A helical minibinder against a YceI-like protein

Our target is a lipid/polyisoprenoid-binding YceI-like domain-containing protein from Bacteroidota. The site combines strands, which carry lysine, threonine and glutamate side chains, with neighbouring loops that mix hydrophobic and polar residues.

Here is the target sequence: MKLRNTVLAALVALGSFAFAGKGVDYKVVKNQSKVTWKGTKVTGEHTGAISIADGKLKSDGKNILSGQFDIDMPSITVTDITDPKSNGDLVGHLKSDDFFSTAKYPKSTLVITKVKPAGKGKYLVTGDLTIKGIKNQVEFPATVVHAGNQIKANANIKVDRTKYDIKYGSGSFFDNLGDKAISNEFELNVNLVAQK

And here is the starting binder, 78 residues long: MSRAELELLARLLRRRIKQIRQKIRKLLREIDAIKKGPGGKSARAKRERARKHEQIQAYFKELQEALEALKEAEEALQ

Here is the predicted structure of the unmutated complex.
């Protein structure tokens, strides 16, 4: 994204001038916001969580105008496995170079590029998702509620991990997987709270 | 929807999930058989295996949808 130029400075100045009639900045409330992930394999599924490191969005009280979110990849957890060794093994694997390589790429980012109304409080959102330093466009449904000084949003994002060079267990790249095959798509459910 | 209807839906979804998993396993076995069979390293065999992997990804999408529907039904029964 090329928002690191003089256009950004001009937009901030215009935003300040137009505050009386235009969009308002909201900052993500990290400890009230959550990302859950779900991965599906032939024999079952696993779930867990990831923390939002930081984020902001702009709204005019009806519509989301823009947004940028940073995800703390080392925060990834597994929530469906109760055995500590098995839990730790999966967490370690997700953090490894086979998956997210979180030591090398500790941050994933989503930058909202388009928001299209899809019903009362519902939107079809387009954004640029960067994982492992690789950027791809995603499109996903979201619901948004403005409540006093807060925005509360839920989004369901389906991500093709192979577009981010996460090929472990992918039948698209390996023929010898058997029951170890893992879906190319994983799912994210985002519950976001942001405050002006 | 009534409780009895939700319970039936959940049972049907569990059956569908099992069937989808069985279809994926069958495709994986077919891929292995092509790989180990005559001409398994040929371009034709590789294309056939790739087509079956595409079918598997379609079944994974159906599986994820069925799993989500089952979760919703189970939550409604609480």
């Amino acid at each position: 994204m090329k928002l690191r130029n003089t256009v950004l400075a001009a937009l901030v100045a215009l935003g300040s001038f137009a505050f009386a009639g235009k969009g308002v900045d909201y900052k993500v409330v990290k400890n009230q916001s959550k990302v859950t992930w779900k991965g599906t394999k032939v024999t079952g599924e696993h779930t867990g969580a990831i923390s939002i490191a930081d984020g902001k969005l702009k709204s005019d009280g009806k519509n989301i105008l823009s947004g940028q979110f940073d995800i703390d990849m080392p925060s990834i957890t597994v929530t469906d496995i109760t055995d500590p060794k098995s839990n730790g093994d999966l967490v370690g694997h997700l953090k490894s170079d086979d998956f997210f390589s979180t030591a090398k790429y500790p941050k994933s980012t989503l930058v909202i590029t388009k928001v299209k109304p899809a019903g009362k409080g519902k939107y079809l959102v387009t954004g640029d998702l960067t994982i492992k330093g690789i950027k791809n466009q995603v499109e996903f449904p979201a619901t948004v509620v403005h409540a006093g000084n807060q925005i509360k949003a839920n989004a369901n994002i389906k991500v093709d991990r192979t577009k981010y060079d996460i090929k472990y267990g992918s039948g698209s790249f390996f023929d010898n997987l058997g029951d170890k095959a893992i879906s190319n798509e994983f799912e994210l459910n985002v519950n976001l709270v942001a405050q002006k | 929807m009534s409780r009895a209807e939700l319970e039936l839906l959940a049972r049907l979804l569990r059956r569908r999930i099992k069937q989808i998993r069985q279809k994926i396993r069958k495709l994986l076995r077919e891929i292995d058989a092509i790989k180990k069979g005559p001409g398994g390293k040929s371009a034709r065999a590789k294309r056939e295996r790739a087509r079956k992997h595409e079918q598997i990804q379609a079944y994974f999408k159906e599986l994820q949808e069925a799993l989500e529907a089952l979760k919703e039904a189970e939550e409604a029964l609480q």

Every structure and every change in binding that follows comes from computational prediction, with nothing measured at the bench.

At the start, the binder's first helix lies against the target's loops, near Val42 and Asp179. Its second helix runs from the target's Asp175 across to the strands bearing Thr40 and Glu185. Each round makes one or two replacements in the parent sequence, meaning the best design so far, and is judged against that parent.

1. We begin with Phe60Tyr, in the second helix, and predicted binding is reduced. The parent's phenylalanine nestles among the target's Thr40, Lys41, Val42, Ala181, Ile182 and Ser183. Tyrosine adds only a hydroxyl, yet the variant cannot be placed reliably on the target. Perhaps this patch has no room or no partner for that polar group. We keep Phe60.

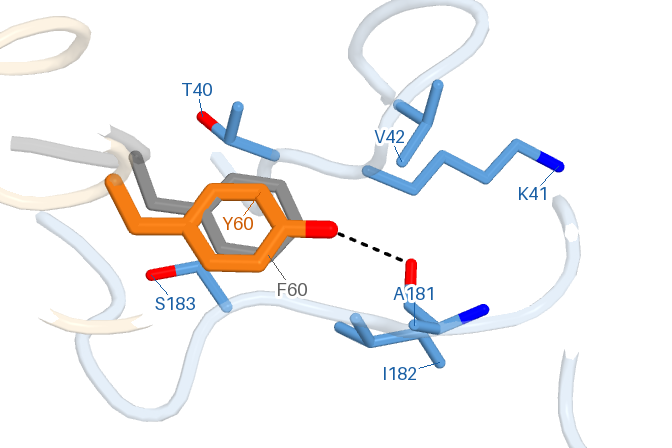
Phe60Tyr, with the old side chain in gray, the new one in orange, and target residues Thr40, Lys41, Val42, Ala181, Ile182 and Ser183 in blue. The close-ups each come from a single predicted structure, whose polar contacts are dashed; the discussion ignores those that don't recur across predictions.

2. Next door, Lys61Arg is expected to enhance affinity. Lysine forms a salt bridge with the target's Glu185, and arginine keeps the bridge while also resting against that residue. Its broad, flat charged group may fit the glutamate better. Elsewhere, binder Leu28 loses its packing with target Ala181, and binder Gln57 loses a hydrogen bond to Asn184, but Arg61 joins the parent sequence.

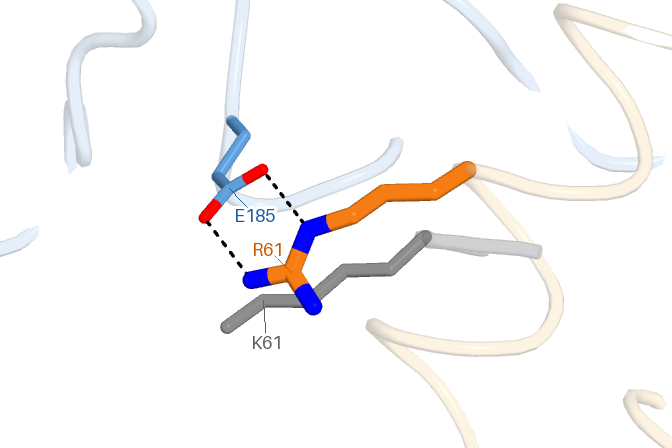
Lys61Arg beside the target's Glu185.

3. With Gln64Ser, also in the second helix, the design ranks better. In the current parent, glutamine leans on the target's Lys38 and hydrogen-bonds to Glu187. Serine instead hydrogen-bonds to Lys38 and sits against Thr40, which suggests that a short polar side chain fits more comfortably against these strands. Ser64 is carried forward.

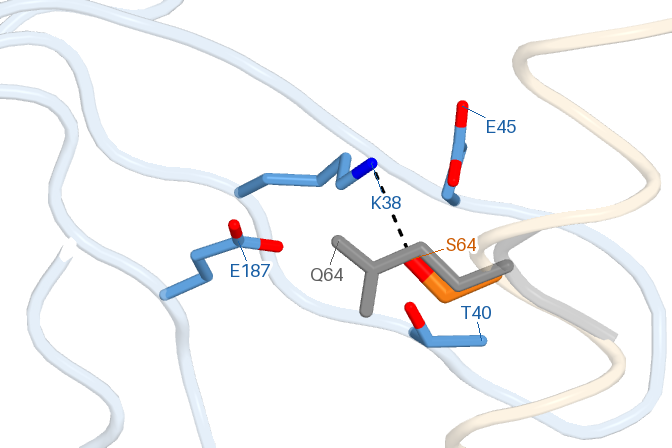
Gln64Ser with target residues Lys38, Thr40, Glu45 and Glu187.

4. This round pairs Leu8Arg with Glu68Arg, and predicted binding is improved. Position 8, in the first helix, has no lasting contact with the target in either form. Position 68, in the second, trades a salt bridge with target Lys38 for one with Glu187, though its positive charge now lies near Lys38. That trade is the likelier explanation, but this round cannot separate the replacements. Both enter the parent sequence.

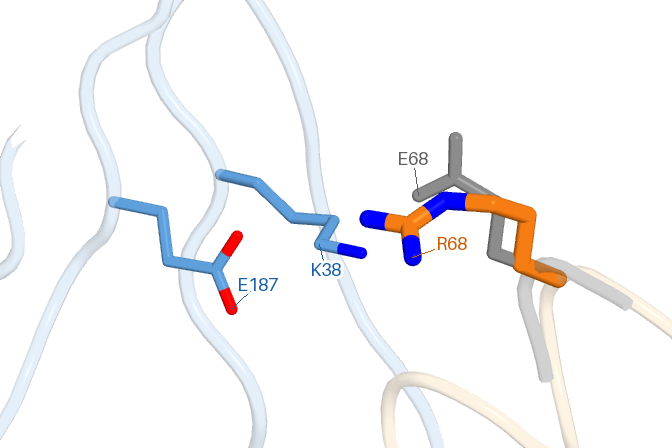
Glu68Arg with the target's Lys38 and Glu187.

5. Asp32Gln and Arg61Ile together are predicted to be very harmful. In the parent, Asp32 of the first helix hydrogen-bonds to the backbone of target Asn176, despite the like charge of Asp175 nearby, while Arg61 pairs with Glu185. The variant has no trustworthy bound arrangement to inspect. Isoleucine cannot form a salt bridge, a plausible cost, although the change at 32 may contribute too. Neither is kept.

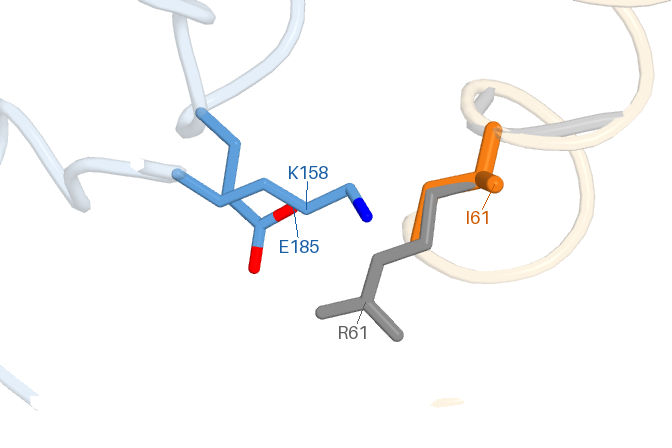
Arg61Ile, overlaid on the parent's pose, with target residues Lys158 and Glu185.

6. Arg25Ala, in the first helix, gives a binder predicted to bind much more weakly. Arginine does two jobs here, lying against the target's Val42 and forming a salt bridge with Asp179. Alanine holds no steady contact, presumably because it lacks both the reach and the charge. Arg25 stays.

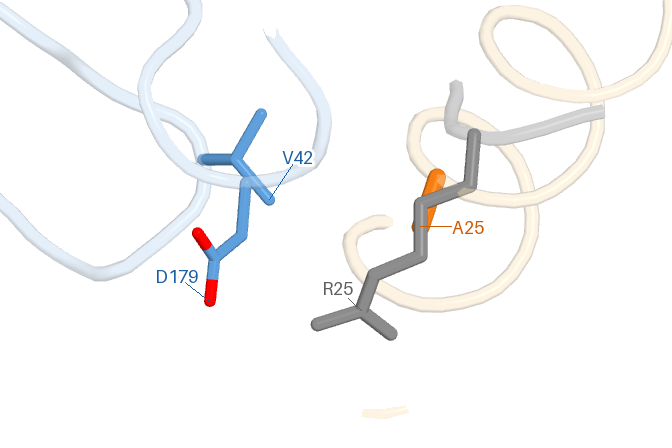
Arg25Ala with the target's Val42 and Asp179.

7. Now we combine Arg8Leu and Arg21Gln, both in the first helix, and the pair is predicted to be helpful. Position 8 returns to leucine, still without engaging the target. Arg21 touches target Val42 and Thr43 and hydrogen-bonds to the backbone of each, whereas glutamine keeps only the interactions with Val42. A backbone hydrogen bond needs no charge, but the contacts do not explain the gain. We carry both replacements forward.

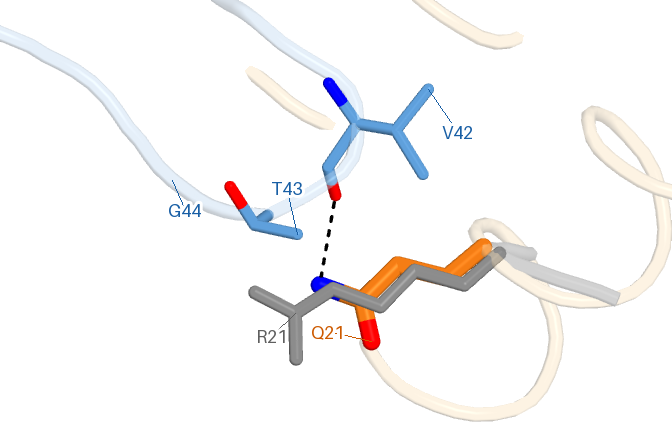
Arg21Gln alongside target residues Val42, Thr43 and Gly44.

8. His53Arg with Phe60Leu, both in the second helix, ranks far worse. The parent's histidine rests on the target's loop at Gly171 and Ser172, and its phenylalanine occupies the patch around Val42 and Ile182. In the variant, the binder sits differently and neither new side chain keeps a hold on the target. Leucine may fill the patch poorly, arginine may disturb the fit at the loop, or both. The parent sequence stands.

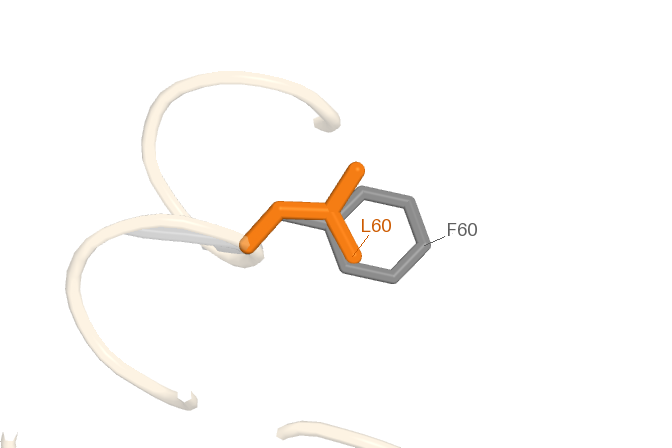
Phe60Leu, with the parent binder overlaid on the variant's pose and no target residue near enough to draw.

9. After Lys36Met, in the first helix, predicted binding is essentially unchanged. Lysine only grazes the target's Asn176, and methionine finds no regular partner. This position seems peripheral enough that losing its charge matters little. The parent retains Lys36.

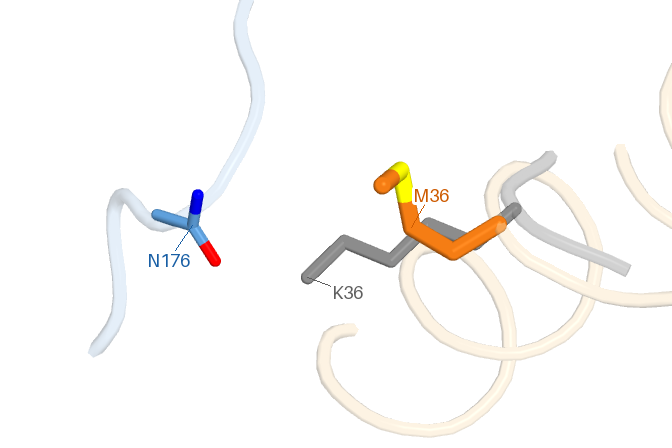
Lys36Met near the target's Asn176.

10. Leu63Asn, in the second helix, is expected to reduce affinity sharply. Leucine packs against target Thr40 and Val42, while asparagine just brushes Val42. Elsewhere, binder Asp32 gains contact with target Asp175, and binder Gln57 shifts its packing from Glu185 to Asn184. The likely problem is that a polar amide makes a poor cover for the methyl groups of threonine and valine. We stay with Leu63.

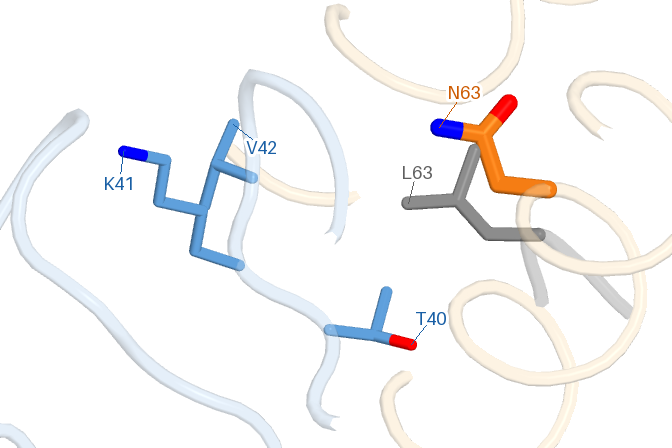
Leu63Asn with target residues Thr40, Lys41 and Val42.

11. For Leu28Val, in the first helix, predicted binding is greatly reduced. Leucine makes light contact with the target's Gly171, Gly178 and Ala181. The shorter valine skims only Gly178, while binder Lys36 gains a hydrogen bond to target Asn176. Such modest changes hardly explain so large a loss, though reduced reach and valine's weaker preference for helices could both play a part. Leu28 remains.

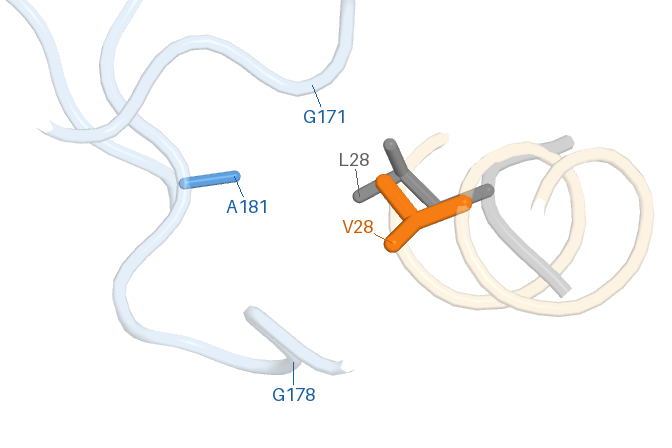
Leu28Val with the target's Gly171, Gly178 and Ala181.

12. Back in the second helix, Gln57Glu ranks far worse. Glutamine lies against the target's Glu185 and hydrogen-bonds to it. Glutamate has nearly the same shape, but it cannot donate that bond and would bring a negative charge up to another. Repulsion is a reasonable inference, although the variant yields no dependable pose in which to check it. We keep Gln57.

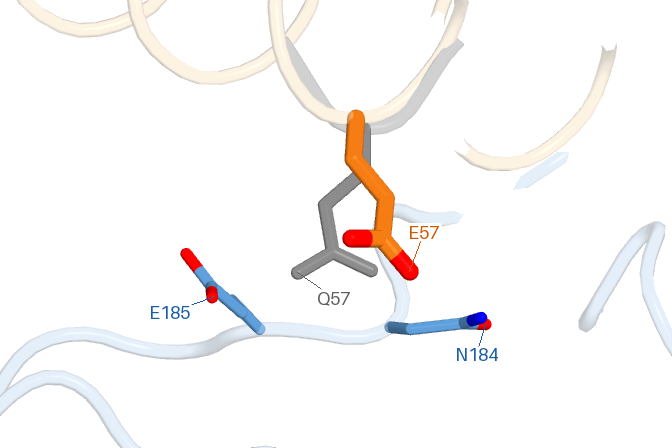
Gln57Glu, overlaid on the parent's pose, with target residues Asn184 and Glu185.

13. With Ile31Ser, in the first helix, the binder is predicted to bind more tightly. Neither side chain makes steady contact with the target, so the effect may be an indirect adjustment in how the helices sit. Binder Leu28, Gln57 and Arg61 gain packing against target Ala181, Asn184 and Glu185, respectively. Meanwhile, binder Gln21, His53 and Gln57 lose packing against Val42, Ser172 and Glu185. Ser31 goes into the parent sequence.

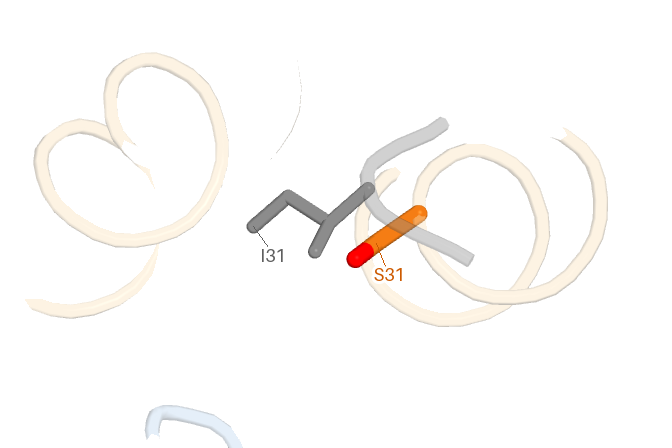
Ile31Ser, with no target residue close enough to be shown.

14. Making Phe60Leu and Ser64Glu together is expected to reduce affinity greatly. In the parent, Phe60 covers its patch around target Val42 and Ile182, and Ser64 hydrogen-bonds to target Lys38 and Glu187. The variant's placement is too uncertain to read contacts from. Losing the ring may leave a gap, and glutamate may crowd the strands or repel Glu187, but we cannot divide the blame. Both replacements are set aside.

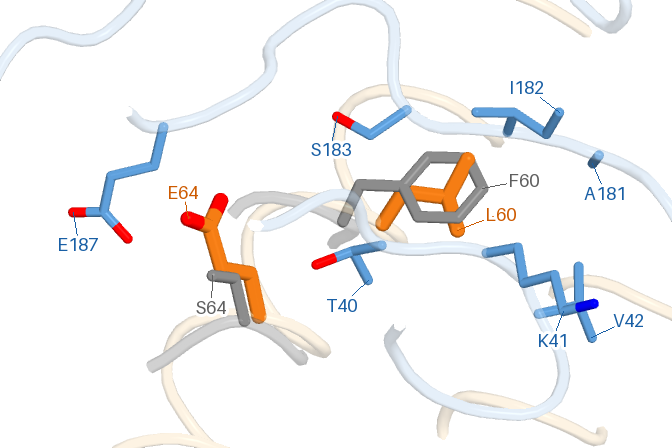
Phe60Leu and Ser64Glu with target residues Thr40, Lys41, Val42, Ala181, Ile182, Ser183 and Glu187.

15. Leu63Val plus Glu65Ile, both in the second helix, is predicted to be very harmful. The parent's Leu63 rests on target Thr40, and its Glu65 sits near the like-charged Glu187. Removing that charge might seem useful, yet no convincing complex emerges. Valine may be too short, and two side chains branched at the beta carbon may destabilize the helix. Neither replacement is tested alone, and neither is kept.

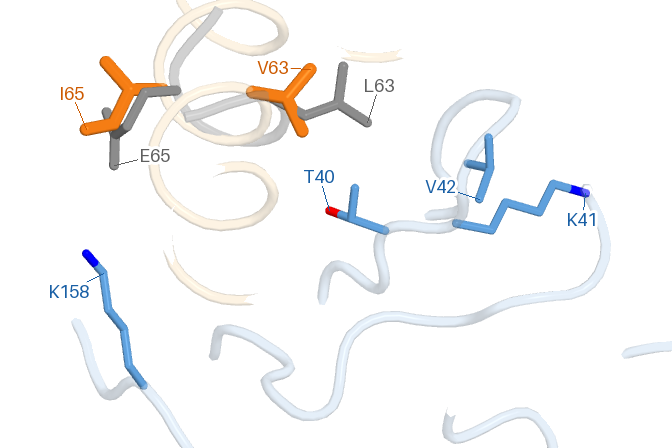
Leu63Val and Glu65Ile, overlaid on the parent's pose, with target residues Thr40, Lys41, Val42 and Lys158.

The best design overall is therefore the one from round 13. It differs from the start by Arg21Gln, Ile31Ser, Lys61Arg, Gln64Ser and Glu68Arg, ranks far better, and has a confidently predicted interface.

Here is its sequence: MSRAELELLARLLRRRIKQIQQKIRKLLRESDAIKKGPGGKSARAKRERARKHEQIQAYFRELSEALRALKEAEEALQ

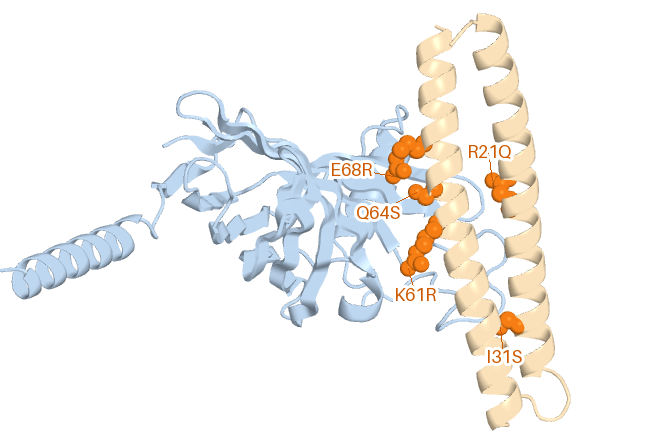
The whole final complex, with the target in pale blue, the binder in pale orange, and side chains that differ from the start as orange spheres.

So what does this target want from a binder? The predictions favor a hydrophobic centre, with the binder's Phe60 in the patch around target Val42 and Ile182, Leu63 against Thr40, and Leu28 reaching toward Ala181. Around that centre, they favor positive charges and hydrogen-bond donors facing a largely acidic surface. Binder Arg25 pairs with target Asp179, Arg61 pairs with Glu185, the neutral Gln57 bonds to Ser183 and Asn184, and a small, polar Ser64 serves Lys38 and Glu187.

The case for other binder positions is less direct. Ser31 is favored without a contact of its own. Gln21 and Arg68 each arrive with another replacement, and Arg68's salt bridge is absent from the final model. Lys35 and Arg49 both pair with target Asp175 but are never varied.

Finally, the predictions argue against adding a hydroxyl to the ring at binder position 60, shortening the side chains at 25 or 28, making 63 polar, or placing an acid at 57. They favor keeping the hydrophobic centre intact while tuning size and charge around it.